An antibody Fv against a Micrococcales anti-sigma factor antagonist

The surface covered by the antibody was a patch of helices and adjoining loops on an anti-sigma factor antagonist from Micrococcales. It combined exposed leucines and valines with a set of lysines and arginines, offering both hydrophobic and charged partners.

Target sequence, possibly a single domain of the protein: MNLDVSTREVGDVTVVAIAGEVDVFSAPALRDEMNRVIAEGRTRLVADLTDVPFLDSTGLGVLVGRLKAVRQQQGELRLVIASDRLLRNFSITGLDKVFRIYPTADKALADLS

Starting heavy and light variable domains: VH: QVQLVQSGGGLVKPGGSLRLSCAASGFDFGYTWFSWIRQAPGKGLEWVSDINSFGDSTEYADFVKGRLTISRDNVKNSMYLHMNSLRVEDTAVYYCARVDIFHLVWGQGTLVTVSA VL: EIVMTQSPGTLSLSPGETATLSCRASQMAIFNILAWYQQRRGQAPRLLIYGVSDRDTDTPDRFRGSGSGTDFILTISRLEPEDFAVYYCQYLLGGRLTFGQGTKLEIK

Residues are numbered sequentially along each chain, without an antibody numbering scheme. All structures were modelled, so every effect on binding is a prediction and not a measurement. Each round made a mutation in the reference, meaning the best design up to that point, and was judged against it.

Round 1 introduced light D54I in CDR-L2, which was predicted to be tolerated. The aspartate had formed a salt bridge with target K68 and a hydrogen bond with target Q72. Isoleucine could make neither, but it rested against both residues. This suggested that the charge was dispensable, or that nonpolar contact made up for it. The starting design remained the reference.

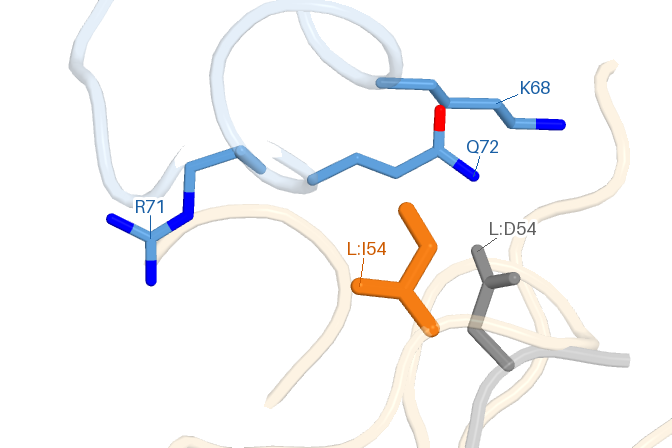
Light D54I near target K68, R71 and Q72, with the old side chain in gray, the new one in orange and target residues in blue. In every panel, a dashed line is a polar contact in that particular model; the description keeps to bonds found in a majority of the models.

In round 2, heavy D28R in CDR-H1 left computed binding about level. The aspartate had sat against target D111, an acid beside an acid. Arginine replaced that pairing with a salt bridge and a hydrogen bond to the same residue's backbone, while light I33 lost contact with target V98. That loss may have offset the better electrostatics, or an exposed ion pair may simply have been worth little. The mutation was not kept.

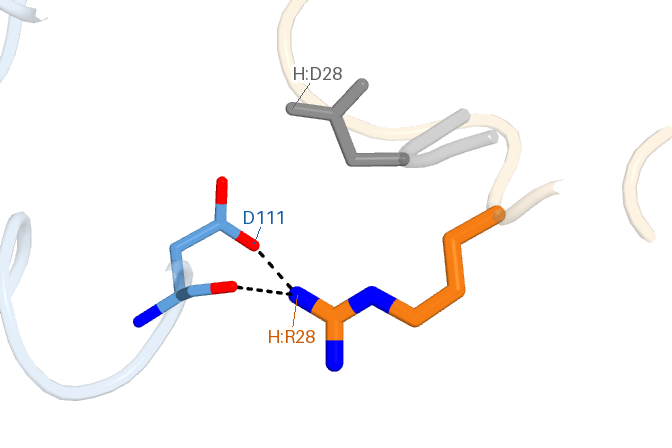
Heavy D28R beside target D111, with the old binder laid onto the new pose.

Round 3 tried light L92P in CDR-L3, and the modelled interface deteriorated. The leucine had leaned on target K97, but the proline variant could not be placed reliably, leaving no new contacts to interpret. Proline restricts the backbone and removes an amide hydrogen, so it may have distorted this loop. Leucine stayed.

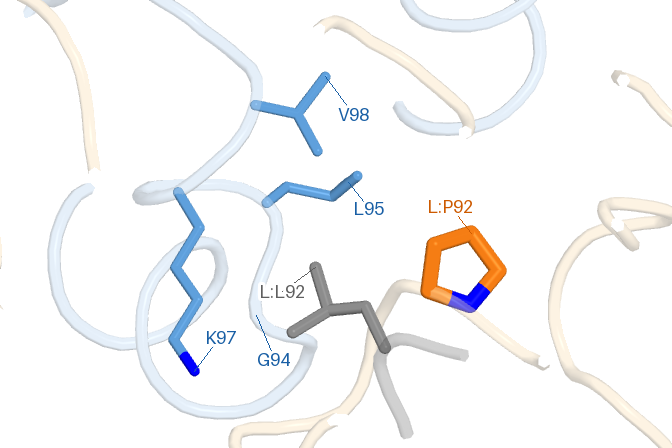
Light L92P with target G94, L95, K97 and V98.

Heavy F54Y, in CDR-H2, followed in round 4 and was predicted to be advantageous. The phenylalanine had made no consistent contact with the target, and the tyrosine only grazed target P103, while light L92 lost its contact with target K97. These changes did little to explain the gain, although a hydroxyl might suit a partly exposed ring at the rim. This design became the reference.

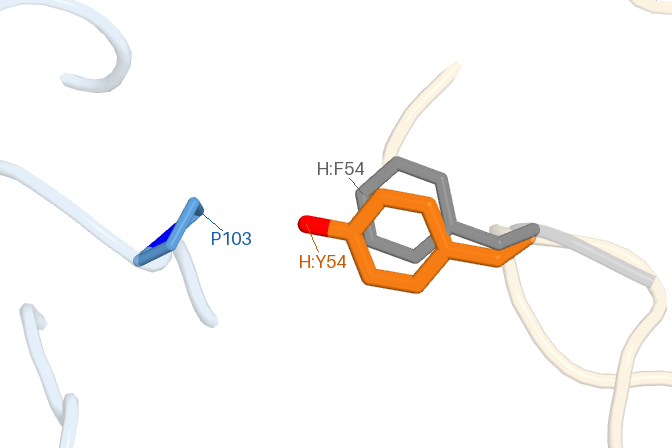
Heavy F54Y next to target P103.

Round 5 brought light G95N in CDR-L3, with essentially no change in computed binding. The glycine backbone had hydrogen bonded to target K97, which the asparagine merely brushed. Nearby, light L93 gained contact with target G94 and L95, and light G94 formed a backbone hydrogen bond with target T93. Against that, light L92 left target G94, and heavy E59 lost its salt bridge to target K97. The loop appeared to have traded one set of contacts for a comparable one, and the reference stood.

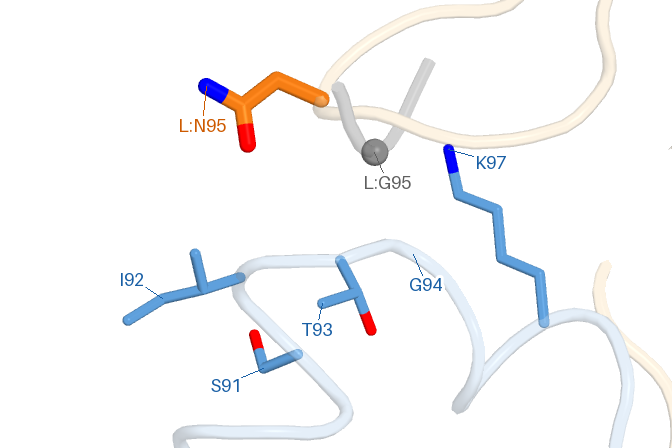
Light G95N with target S91, I92, T93, G94 and K97.

With light F31L in round 6, computed binding went down. This CDR-L1 phenylalanine had spread across target L60, G61, V64, T93 and L95, whereas leucine reached only V64 and L95. Light L92 also lost touch with target G94. A broad, flat ring probably covered this largely hydrophobic patch in a way that a smaller branched chain could not, and the phenylalanine was retained.

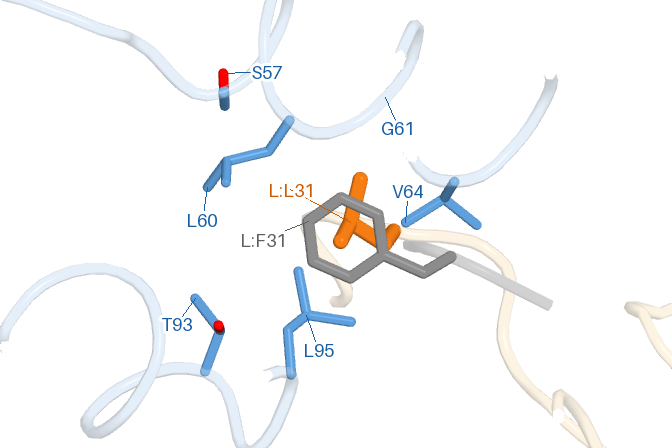
Light F31L over target S57, L60, G61, V64, T93 and L95.

Round 7 tested heavy R98Q at the base of CDR-H3, a mutation predicted to be tolerated. The arginine had stood close to the like charge of target R100. Glutamine removed that pairing and barely reached the residue, and light L92 regained contact with target K97. Any repulsion had apparently cost little, perhaps because neighbouring heavy D100 was already paired with target R100. The reference did not change.

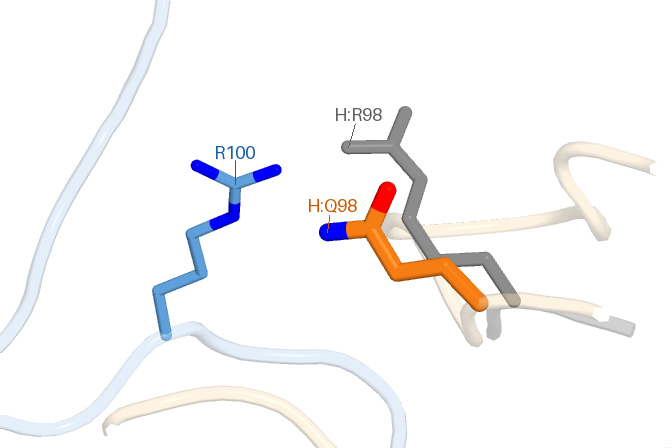
Heavy R98Q near target R100.

In round 8, heavy Y54H left the modelled interface about as good as before. The tyrosine's glancing contact with target P103 disappeared, and histidine found no lasting partner. That contact was therefore unlikely to be the source of tyrosine's advantage over phenylalanine, and a ring with some polarity may have been what mattered. Tyrosine was carried on.

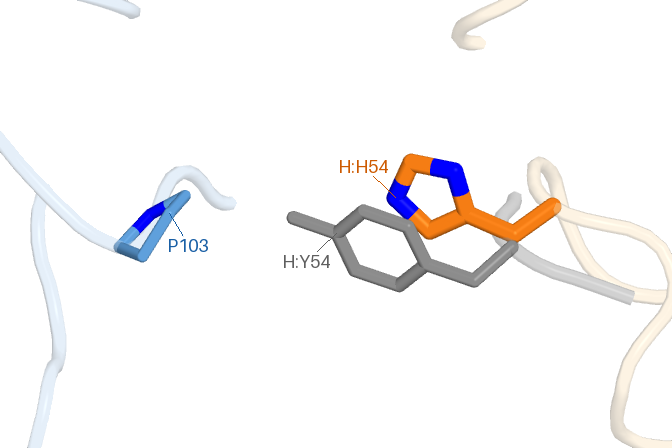
Heavy Y54H beside target P103.

Light D54E, in round 9, was predicted to destabilize the complex. The aspartate had paired with target K68 while touching and hydrogen bonding to target Q72. The glutamate variant gave no dependable binding arrangement, so its contacts could not be read. With the charge conserved, the extra length was the likelier problem, since isoleucine, which branches close to the backbone, had been accepted. Aspartate stayed.

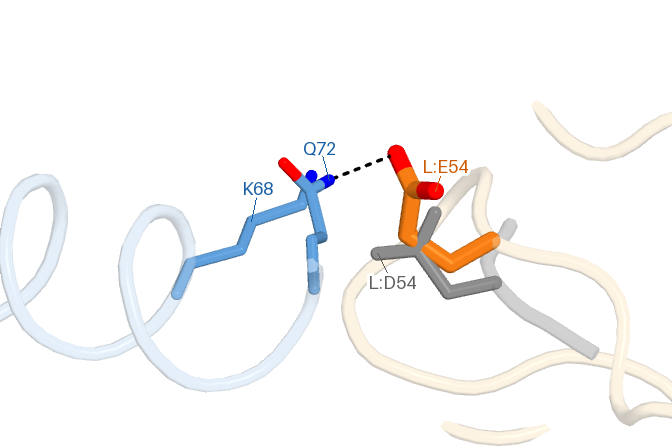
Light D54E with target K68 and Q72.

Round 10 made heavy I101P in CDR-H3, and computed binding went up by a large margin. The isoleucine had contacted target L67 and R71, while proline kept only L67. Light L93 settled against target G94 and L95, as light L92 left target G94 and heavy E59 lost its salt bridge to target K97. Much the same exchange had brought no gain in round 5, so it was a poor explanation here. More plausibly, proline held CDR-H3 in a shape suited to the helix while still offering it a nonpolar surface. This design, carrying heavy F54Y as well, became the reference.

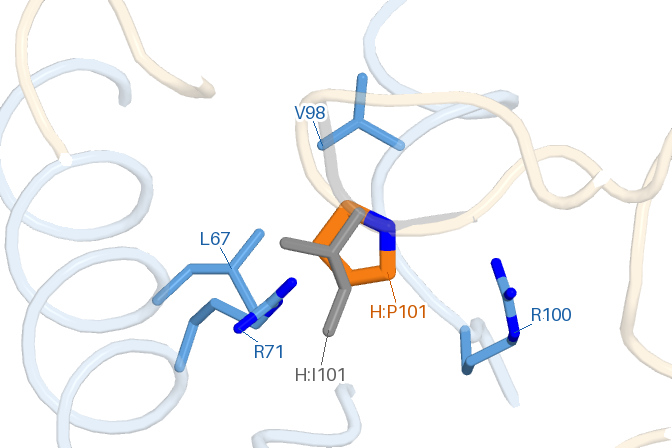
Heavy I101P with target L67, R71, V98 and R100.

Round 11 repeated light G95N on the new reference, where it was predicted to be damaging. The glycine now had no persistent target contact, and the asparagine made a backbone hydrogen bond to target K97, so the contacts did not account for the decline. Once CDR-L3 sat differently, glycine's backbone freedom may have mattered more than it had in round 5. Glycine was retained.

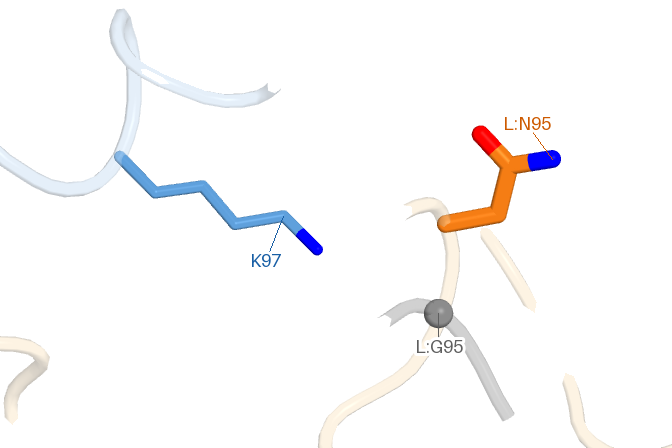
Light G95N beside target K97.

The modelled interface deteriorated when round 12 introduced heavy Y31G in CDR-H1. The tyrosine had lain against target Y102, and glycine offered a backbone hydrogen bond to target R100 instead. Heavy D100 switched its salt bridge from target R100 to R71, heavy H103 lost its hydrogen bond to target R71, and heavy D28 left target D111. Heavy D50 and E59 gained contacts with target K97. The new polar contacts seemingly could not repay the loss of the ring and the accompanying rearrangement, and the mutation was dropped.

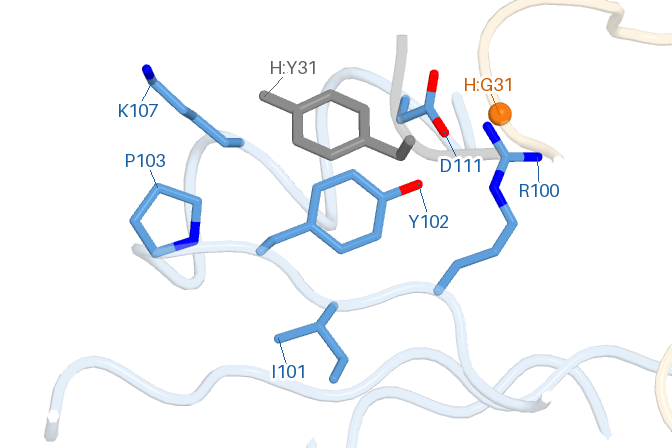
Heavy Y31G with target R100, I101, Y102, P103, K107 and D111.

Round 13 put heavy Y31L at the same position, and computed binding went down. Leucine kept the contact with target Y102 and added one with target R100, although heavy D28 again left target D111. Taken with the glycine result, this suggested that the site preferred tyrosine's aromatic shape, or its hydroxyl, to hydrophobic contact alone. Tyrosine remained.

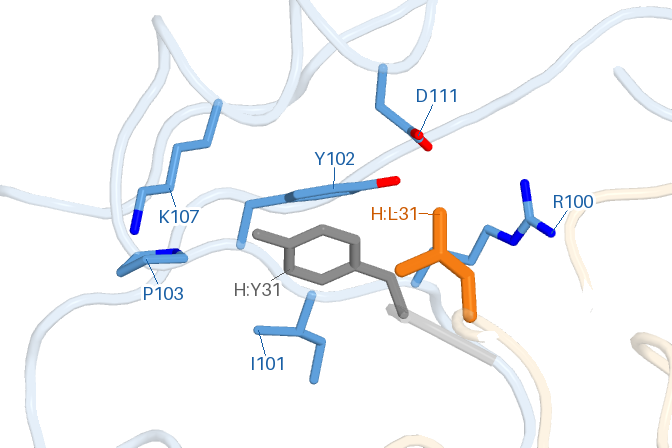
Heavy Y31L with target R100, I101, Y102, P103, K107 and D111.

Heavy F102V, the CDR-H3 mutation of round 14, was predicted to be severely damaging. The phenylalanine had nestled against target V64, L67 and K68 on the helix face. With valine, the model no longer settled on a trustworthy pose. The short side chain presumably could not span that surface, which pointed to the ring as an anchor. The reference was unchanged.

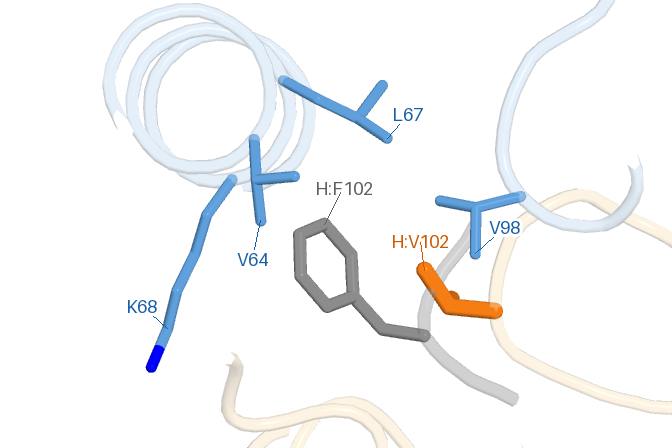
Heavy F102V with target V64, L67, K68 and V98.

In round 15, light D54S was predicted to be tolerated. Serine gave up the aspartate's salt bridge to target K68 but kept a hydrogen bond to target Q72, and light Y50 gained one to the backbone of that glutamine. As with isoleucine, a compact uncharged residue seemed sufficient. Serine offered no clear advantage and was not adopted.

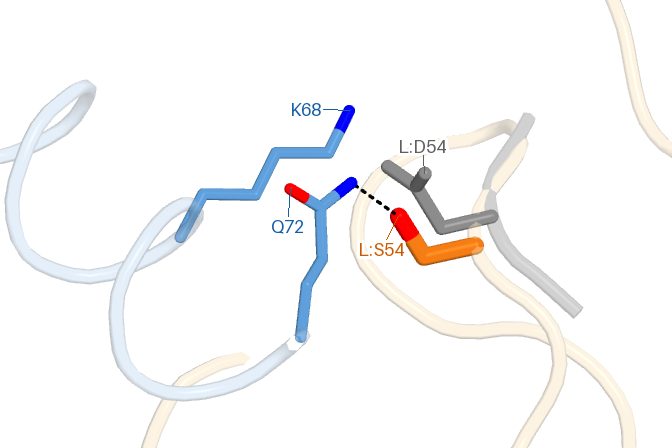
Light D54S near target K68 and Q72.

Round 16 tried light D54Y, which was predicted to destabilize the complex greatly. Tyrosine kept none of the aspartate's contacts with target K68 and Q72 and found no stable replacement. Light G51 also lost its backbone hydrogen bond to target K68, and light D56 its salt bridge to target R71. The bulky ring probably displaced CDR-L2 from the helix, consistent with a site limited more by size than by charge. It was discarded.

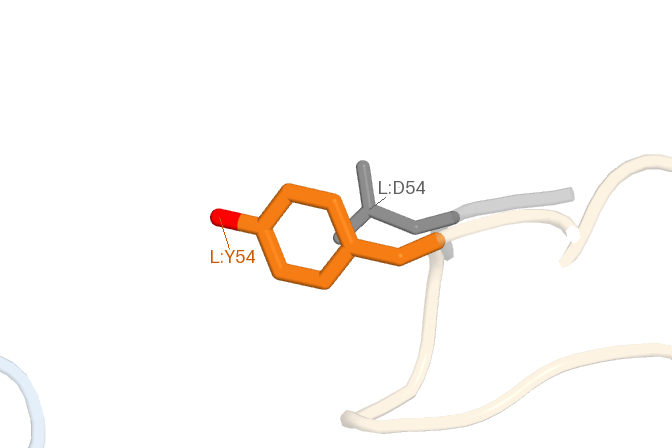
Light D54Y, with the old binder laid onto the new pose and no target residue close enough to be drawn.

With heavy T32A in round 17, computed binding went down sharply. Both threonine and alanine at this CDR-H1 position only skimmed target R100, so direct contact did not explain the drop. Farther away, light L93 lost target G94 and L95, while heavy E59 regained its salt bridge to target K97. The threonine may have supported the loop conformation and, through it, the seating of the whole Fv. It was kept.

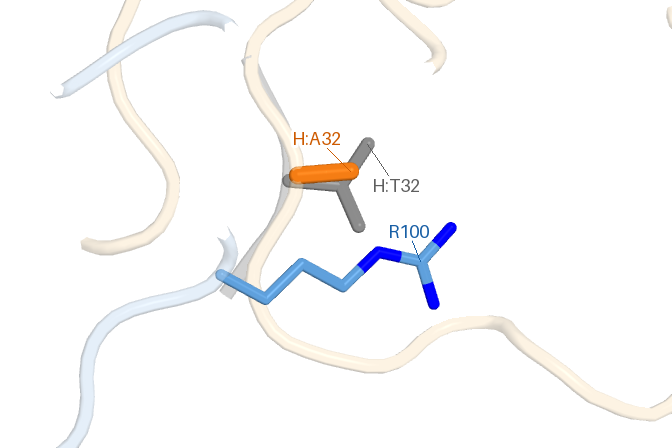
Heavy T32A near target R100.

The best design overall was the one from round 10, which differed from the start by heavy F54Y and heavy I101P. Its interface was modelled with confidence, and its predicted binding was far better than that of the starting antibody.

Final sequences: VH: QVQLVQSGGGLVKPGGSLRLSCAASGFDFGYTWFSWIRQAPGKGLEWVSDINSYGDSTEYADFVKGRLTISRDNVKNSMYLHMNSLRVEDTAVYYCARVDPFHLVWGQGTLVTVSA VL: EIVMTQSPGTLSLSPGETATLSCRASQMAIFNILAWYQQRRGQAPRLLIYGVSDRDTDTPDRFRGSGSGTDFILTISRLEPEDFAVYYCQYLLGGRLTFGQGTKLEIK

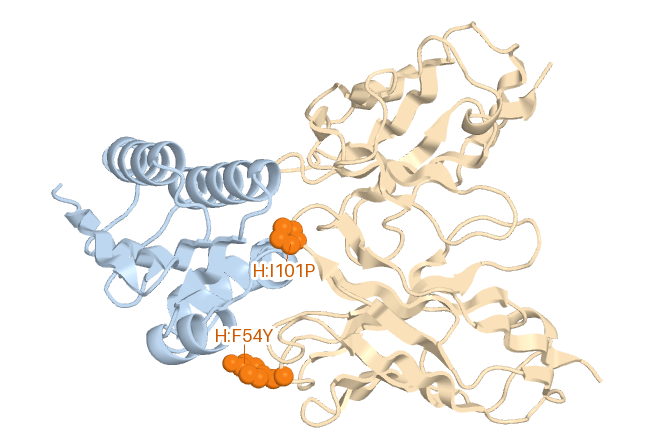
The whole final complex, with the target in pale blue, the binder in pale orange and the side chains that differ from the start as orange spheres.

Against this target, the predictions favored aromatic rings on the hydrophobic surfaces: heavy F102 on target V64, L67 and K68, light F31 across the patch from target L60 to L95, and heavy Y31 against target Y102. Every smaller replacement tried at these positions lowered computed binding. They also favored residues that probably set loop shape, namely proline at heavy 101, threonine at heavy 32 and, alongside that proline, glycine at light 95. At heavy 54 on the rim, tyrosine was preferred to phenylalanine, and histidine served about as well as tyrosine.

Around this core, heavy D50, heavy D100 and light D56 paired with target K97, R100 and R71 respectively, and heavy W33 lay against target D96 and K97, although none of these binder residues was mutated to test its worth. Relieving like charges at heavy 28 or 98 brought no predicted gain, and light 54, facing target K68 and Q72, accepted aspartate, serine or isoleucine. The predictions favored keeping that position compact, avoiding glutamate or tyrosine there and proline at light 92, and preserving the aromatic contacts and loop geometry ahead of adding salt bridges.